Researcher: The binder covers a surface of loops, strands and helices on a GIY-YIG domain-containing protein from the Terrabacteria group. The binder itself is a three-helix minibinder.

Target: MAGGTVVAATDAPLNARPGVYALGLHLDRSRQLDVGALGEITFPAGDYLYVGSAWGPGGLAARVQRHLRGGTGRHWHIDALRAVATPVALWLAPESRAECAWAQQLLALPGARIPAPRFGASDCRCPTHLIFFETIPPAATLLAGAQFVQLKML

Starting binder: MTAEEQVEAVMIVLKAKGPIKISLEELVKILFKNYNIKDEETKKEFYKYAKKYYKDYEKYVSQ

Co-folded model of the target and the binder:
């Protein structure tokens, strides 16, 4: 061995892998929130699906854990909503680059609305990466191929 | 999606809720409920991966 340990790519832990995620949030009453450069936005009560990606250090696990903990920072548009909404569902797709495709799939569902144009979409041409529903469609197979976690069980 | 990946997804969330002390038996109940697992062969597969990842979780909680 020429002076190193070879790590097999197939043995990498899932929690370090990059990819795409969707976070389900429930808002129990209407809120008016300051969303950085997007300004002040009124968010109706209901269910929200936020789609993002994580290609930086710590991958999906670090990014999702940051959103779930709620932190005090205002780095992402979603931080304002997370401060008042309850996480209820999570979808993970390791190694996926389909962030915009997921946002488009959700926007095409019956009852989908855009509560905040361009939310979370600064690096793409999507209308938004935050989708609102008065009642979320059945969740487990909503994003095919994704790892689903119902957060209220934890 | 594989049983291993599904177990890992639950572990990602569990770690985000803090270092919560739970038993392996409690973790297994959470997995079966989250994924609505009824089949005995599927339960065995999930139990295998729950044991694997529980070892790492114990180290995390004890630090």
């Amino acid at each position: 061995m020429a002076g190193g340990t070879v790590v097999a790519a197939t043995d990498a832990p899932l929690n370090a892998r990059p990819g795409v995620y969707a976070l389900g949030l429930h808002l129990d009453r209407s809120r008016q929130l300051d969303v950085g450069a997007l300004g002040e936005i009124t968010f109706p009560a209901g269910d929200y699906l936020y789609v993002g990606s994580a290609w930086g250090p710590g991958g999906l696990a670090a990014r999702v854990q940051r959103h779930l903990r709620g932190g005090t920072g205002r780095h992402w548009h979603i931080d304002a909503l997370r401060a008042v909404a309850t996480p209820v569902a999570l979808w993970l797709a390791p190694e996926s680059r389909a962030e915009c495709a997921w946002a488009q799939q959700l926007l095409a569902l019956p009852g989908a609305r855009i509560p905040a144009p361009r939310f979370g979409a600064s690096d793409c041409r999507c209308p938004t990466h935050l989708i609102f529903f008065e009642t979320i469609p059945p969740a487990a197979t909503l994003l095919a191929g994704a790892q689903f976690v119902q957060l209220k069980m934890l | 999606m594989t049983a291993e990946e599904q177990v890992e997804a639950v572990m990602i969330v569990l770690k985000a809720k803090g270092p919560i002390k739970i038993s392996l038996e409690e973790l297994v109940k959470i997995l079966f409920k989250n994924y609505n697992i009824k089949d005995e062969e599927t339960k065995k597969e999930f139990y295998k991966y729950a044991k694997k990842y529980y070892k790492d979780y114990e180290k995390y909680v004890s630090q």

How do they meet?

Modeller: Every structure and outcome here is computed, not measured. The binder's first helix runs past the target's L14 loop, the helix bearing A61 and Q65, and the strand bearing V149. Its second helix meets the target's C-terminal stretch. Each candidate is compared with the baseline, the best design so far.

Researcher: Is M1P a gain or a loss, in your view?

Modeller: Seemingly a gain in predicted binding, so it becomes the baseline. At the binder's N-terminus, methionine lies against target A146 and Q147, while proline lies against G145 and Q147. Binder A9 also reaches that glutamine. The rigid ring may steady the start of the first helix.

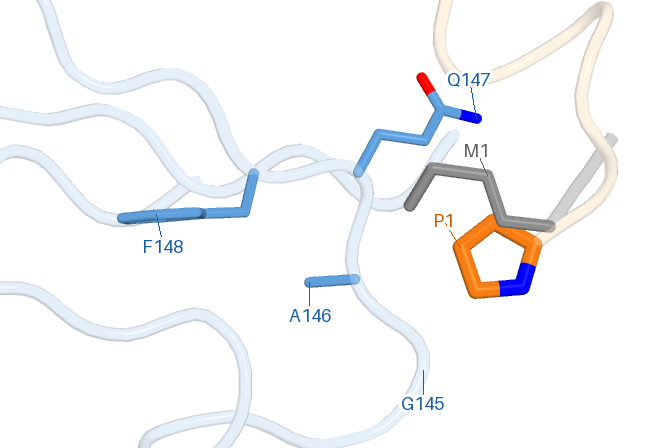
M1P near target G145 and Q147, with the old side chain gray, the new one orange and target residues blue. Here and below, any dashes link polar atoms that lie close in one sampled model; the text follows the consensus of the predictions, so the two can differ.

Researcher: Would Y60Q be a gain or a loss?

Modeller: Neither, by prediction, and the baseline stands. This third-helix tyrosine only grazes target R69, and glutamine finds no lasting partner, so there seems little to lose.

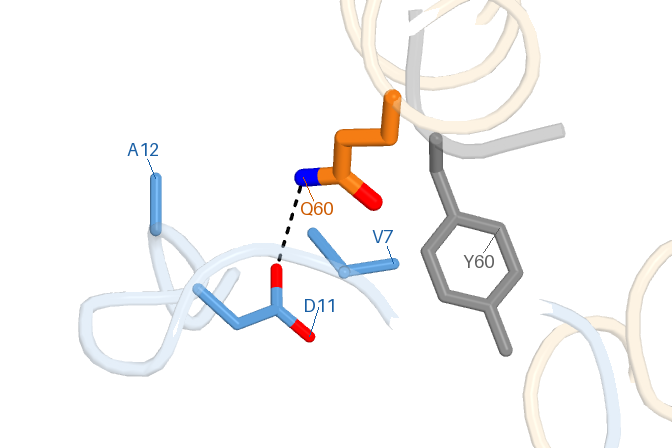
Y60Q, with the old binder overlaid on the new pose, near target V7, D11 and A12.

Researcher: Is K15M beneficial, detrimental or neutral?

Modeller: Beneficial, with a large predicted gain, and it is carried forward. The first-helix lysine hydrogen-bonds to target R69 through its backbone, whereas methionine rests on target L14 and N15. Binder I12 also gains target L14, R17 and L60. A long, uncharged side chain probably lets the helix settle against that loop.

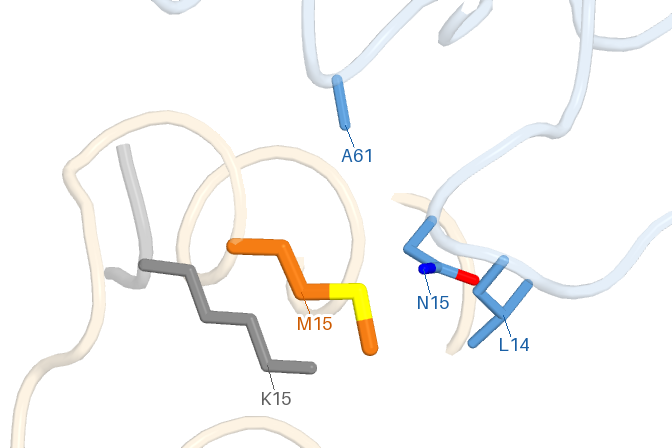
K15M beside target L14, N15 and A61.

Researcher: Would you keep E5Q or drop it?

Modeller: Either would do, as predicted binding hardly shifts; the baseline retains glutamate. Both side chains lean on target Q147 from the first helix, which suggests the charge matters little.

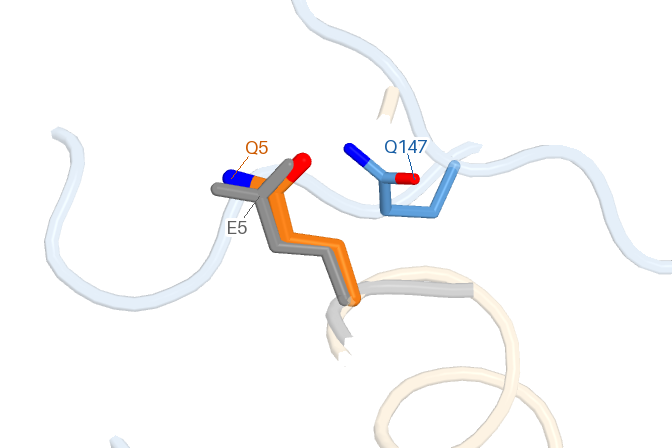
E5Q beside target Q147.

Researcher: True or false: A16Y changes binding very little.

Modeller: False; predicted binding deteriorates sharply. The first-helix alanine nestles against target A61, V64 and Q65. Tyrosine instead meets Q65, L68 and R69, the binder shifts, and its I12 loses target R17, L60 and L92. The ring is probably too large for where the helices meet.

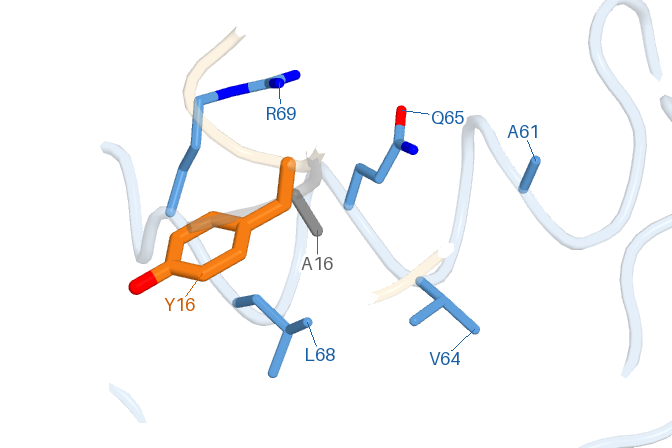
A16Y among target A61, V64, Q65, L68 and R69.

Researcher: How do you read V10A+L14R+Y53E, gain or loss?

Modeller: Seemingly a large loss, with no reliable pose predicted. In the baseline, binder V10 brushes target V149 and L154, binder L14 touches target L154, and third-helix Y53 covers target L14. Putting charges beside those leucines may be costly, but the edits can't be separated.

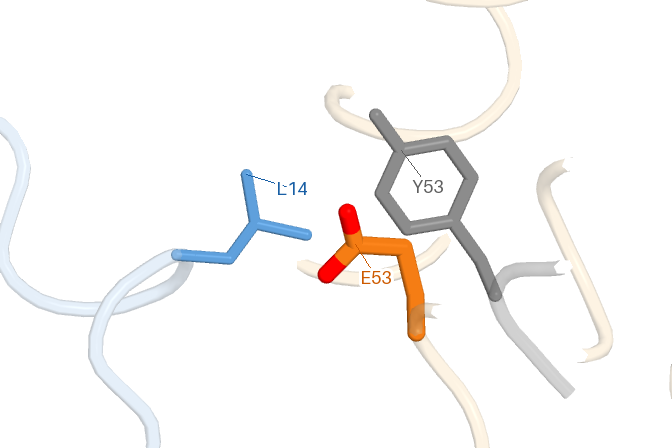
Y53E beside target L14.

Researcher: Would I30K help or hurt?

Modeller: Neither, in the prediction, so the baseline stays. In the second helix, lysine preserves isoleucine's contact with target L154 and adds a hydrogen bond to its backbone. Binder K17 loses that leucine and binder N34 loses a bond to target Q150, perhaps cancelling the benefit.

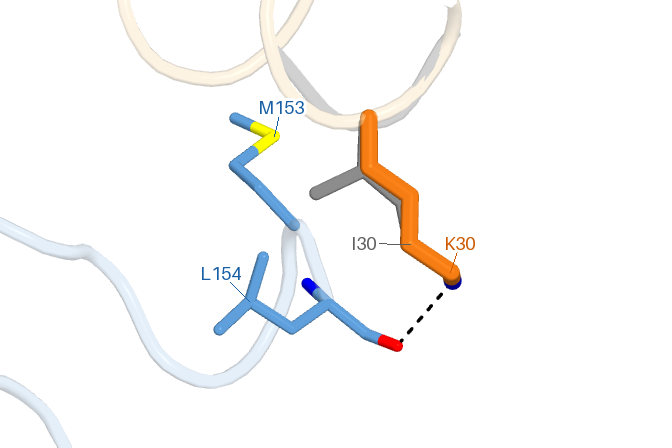
I30K beside target M153 and L154.

Researcher: Which label fits E8Q+I12V+I30G?

Modeller: Detrimental, as modelled. Binder E8's salt bridge to target R17 becomes a hydrogen bond. Shortening binder I12 preserves target A61 and L92 but gives up L14, R17 and L60. Glycine at position 30 leaves target L154 and scarcely reaches M153. Any of these could contribute.

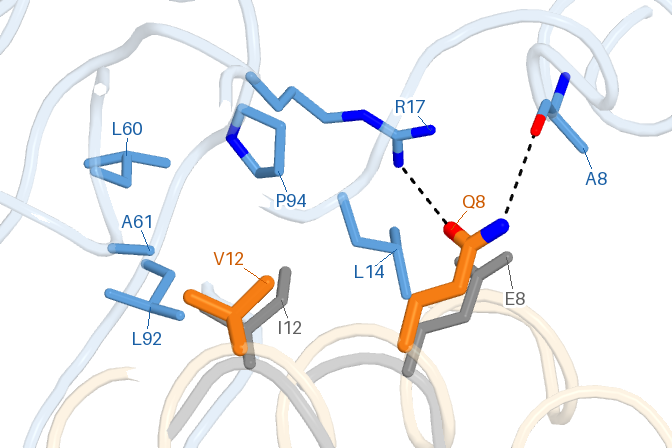
E8Q and I12V near target L14, R17, L60, A61 and L92.

Researcher: Keep D56E or drop it?

Modeller: Either way, predicted binding is about the same, so the baseline is unchanged. The third-helix aspartate has no stable contact, while the longer glutamate touches target L14 and hydrogen-bonds to its backbone. The added contacts bring no evident benefit.

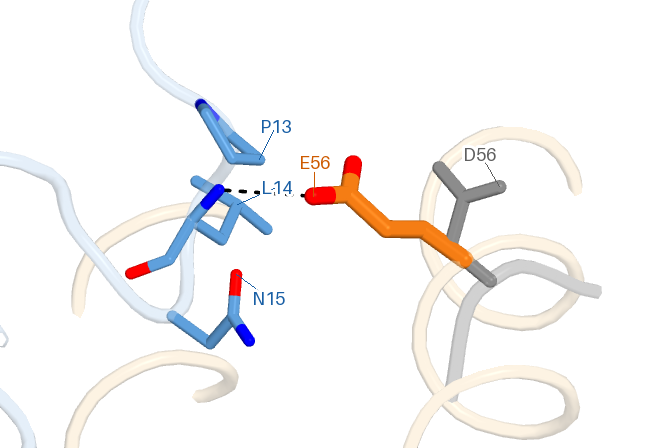
D56E near target P13, L14 and N15.

Researcher: True or false: M15V makes little difference.

Modeller: False; binding is predicted to weaken. Valine trades methionine's contacts with target L14 and N15 for V7, and binder I12 loses target L60. Valine is short and a poorer helix former, so being nonpolar is apparently not enough here.

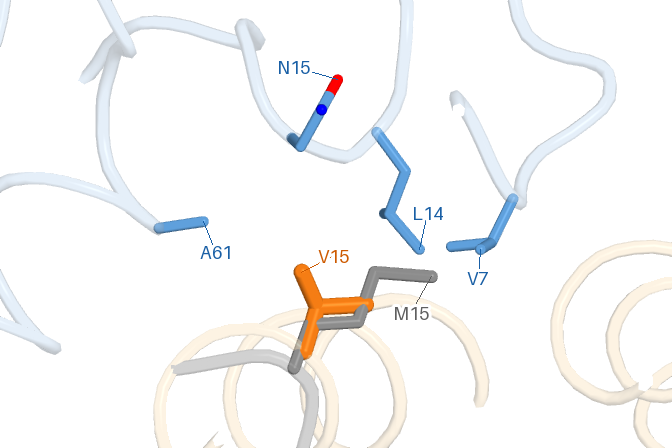
M15V near target V7, L14 and N15.

Researcher: Do you see E8D as a gain or a loss?

Modeller: Seemingly a large loss in predicted binding. Aspartate keeps the salt bridge to target R17 but touches N15 instead of L14. The pose moves, and binder M11 and I12 both come off target L14. The shorter side chain may hold its charged partner only by displacing the first helix.

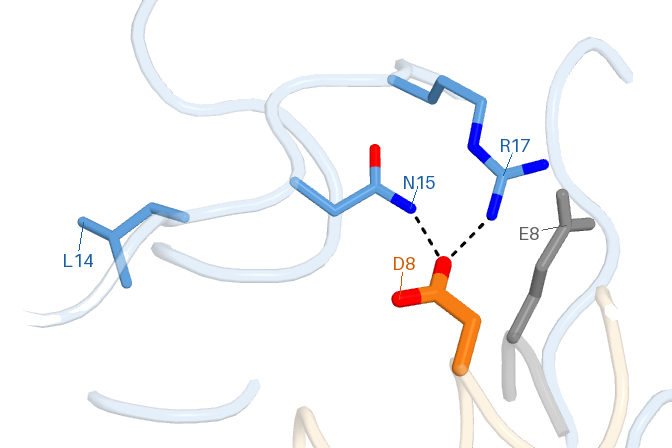
E8D beside target L14, N15 and R17.

Researcher: Would V13L be a gain or a loss?

Modeller: A predicted loss. The first-helix valine sits among target L90, V149 and L154. Leucine keeps them and adds L151, while binder N34 loses a hydrogen bond to target Q150. The contacts don't clearly explain the result, though leucine may crowd this hydrophobic patch.

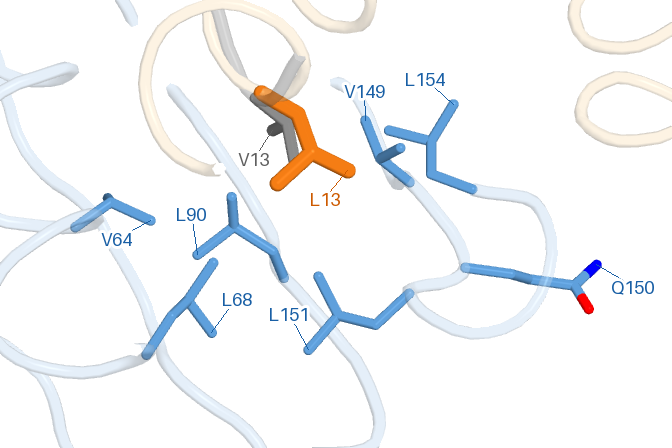
V13L among target L90, V149, L151 and L154.

Researcher: Choose a label for E5Q+M11I+I20Q.

Modeller: Beneficial by prediction, and all three enter the baseline. Binder position 5 still meets target Q147, position 11 still meets target L14, and loop position 20 has no settled contact before or after. The contacts don't explain the gain. E5Q alone is neutral, which hints at the other edits or the combination.

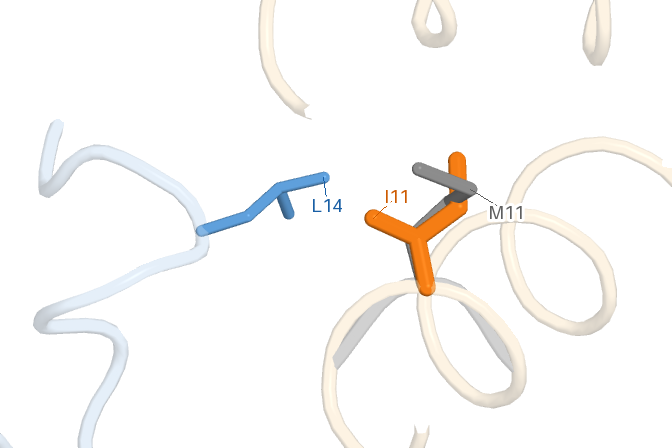
M11I beside target L14.

Researcher: Would you keep Q5S+A16W+Y35I?

Modeller: Drop it; predicted binding suffers badly. Serine still touches target Q147, but isoleucine loses second-helix Y35's hydrogen bond to the target F148 backbone. Tryptophan adds target N15, L60 and L92 to alanine's contacts, while the pose shifts and binder I12 loses target R17 and L60. This resembles A16Y, although nothing here isolates the tryptophan.

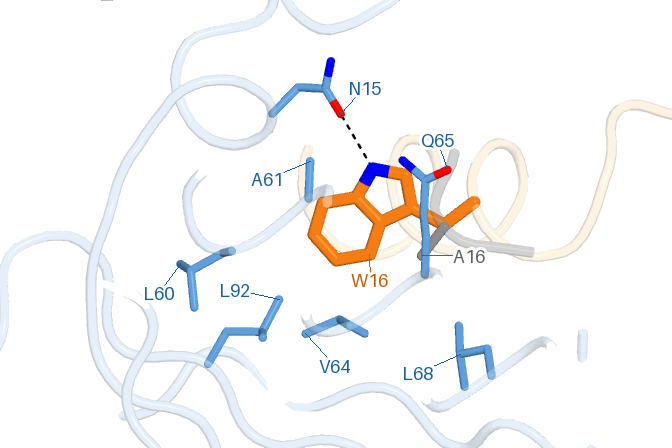
A16W among target N15, L60, A61, V64, Q65 and L92.

Researcher: True or false: L14E+A16L+Y35E leaves binding much as it is.

Modeller: False; the prediction is far worse and offers no trustworthy pose. The edits put a charge where binder L14 meets target L154, enlarge the alanine facing target A61, and remove the tyrosine bonded to target F148. Each is a plausible cause.

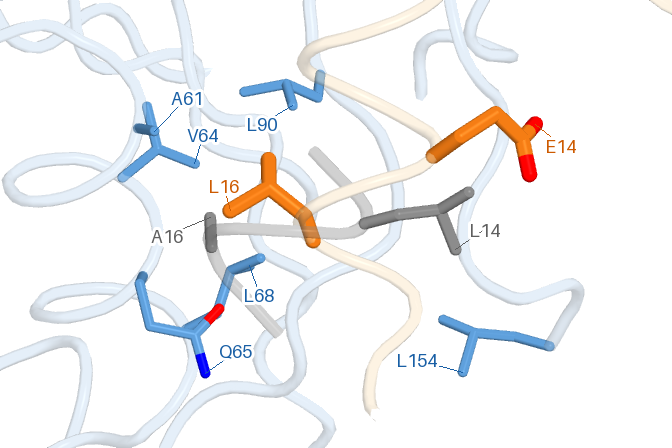
A16L and L14E near target A61, V64, Q65 and L154.

Researcher: What is your view of P1V+V10W+I30Y, gain or loss?

Modeller: Seemingly a large predicted loss. Valine keeps proline's contact with target Q147. Tryptophan extends position 10 from target V149 to M153 and L154, while tyrosine leaves L154 and only skims M153. Hydrogen bonds to target Q65 and Q150 disappear. The two rings may crowd the target's tail, but blame can't be assigned.

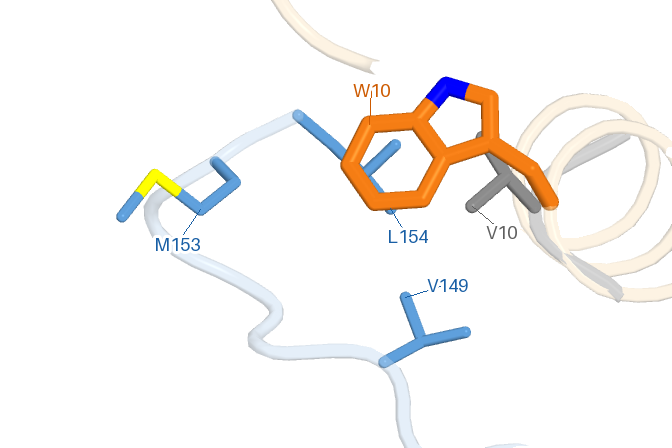
V10W beside target V149, M153 and L154.

Researcher: Would V10A alone be a gain or a loss?

Modeller: A loss, as computed. The first-helix valine rests on target V149, which alanine hardly reaches. Despite new contacts elsewhere, binder N34 loses hydrogen bonds to target F148 and Q150. Valine's bulk may help seat the binder along that strand.

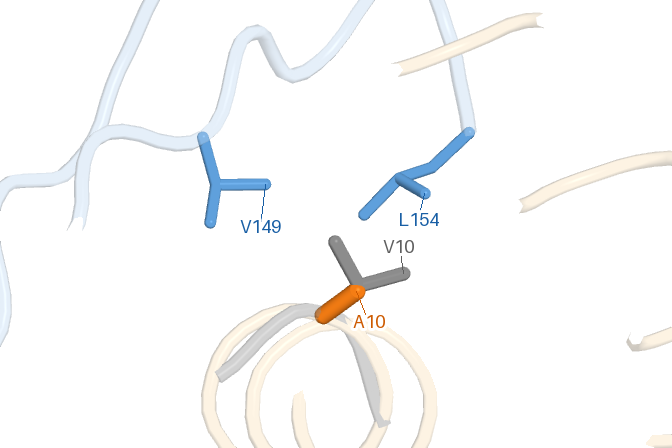
V10A beside target V149 and L154.

Researcher: Is Q6N+D56E+Y60W beneficial, detrimental or neutral?

Modeller: Beneficial in the prediction, so it becomes the baseline. Binder position 6 touches target Q147 only lightly, and asparagine also grazes F148. Glutamate turns a faint contact with target L14 into packing and a backbone hydrogen bond, and tryptophan replaces tyrosine against target N15. The third helix may cover that loop better, but D56E alone is neutral on an earlier baseline, and no single edit earns the credit.

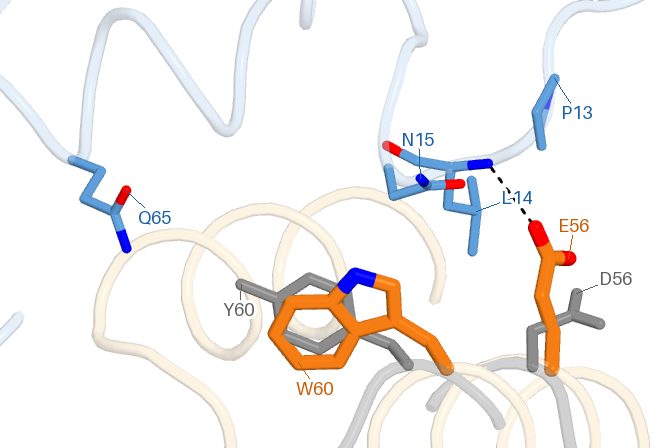
D56E and Y60W near target P13, L14 and N15.

Researcher: Which design is best overall?

Modeller: That one, carrying M1P+E5Q+Q6N+M11I+K15M+I20Q+D56E+Y60W. It is predicted to bind far better than the starting design, with a confidently modelled interface.

Final binder: PTAEQNVEAVIIVLMAKGPQKISLEELVKILFKNYNIKDEETKKEFYKYAKKYYKEYEKWVSQ

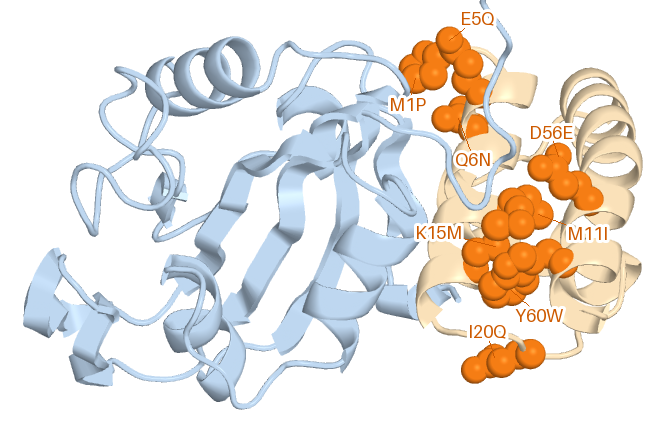
The final complex, with the target pale blue, the binder pale orange and side chains that differ from the start as orange spheres.

Researcher: What does this target want from a binder?

Modeller: The predictions favor a closely fitted first helix. Binder position 8 wants glutamate's reach toward target R17, and position 15 a long, uncharged side chain such as methionine against target L14 and N15. Position 16 does best as alanine against the target's helix, and valines at 10 and 13 suit the hydrophobic surface around target V149. Binder I12 spans target L14, L60 and L92, though its own contribution is never isolated. Proline is favored over methionine at position 1.

Around that core, the best model has binder N34 and Y35 hydrogen-bonding to the target's strand backbone, and binder I11, Y53, E56 and W60 covering the target's L14 loop. Position 5 accepts glutamate or glutamine, and position 30 isoleucine or lysine.

The predictions argue against bulk at 16, leucine at 13, and shorter side chains at 8, 10 or 15. Charges at binder 14 or 53 are suspect, though seen only in combinations. Throughout, they favor side chains that fit the space over ones that merely add contacts.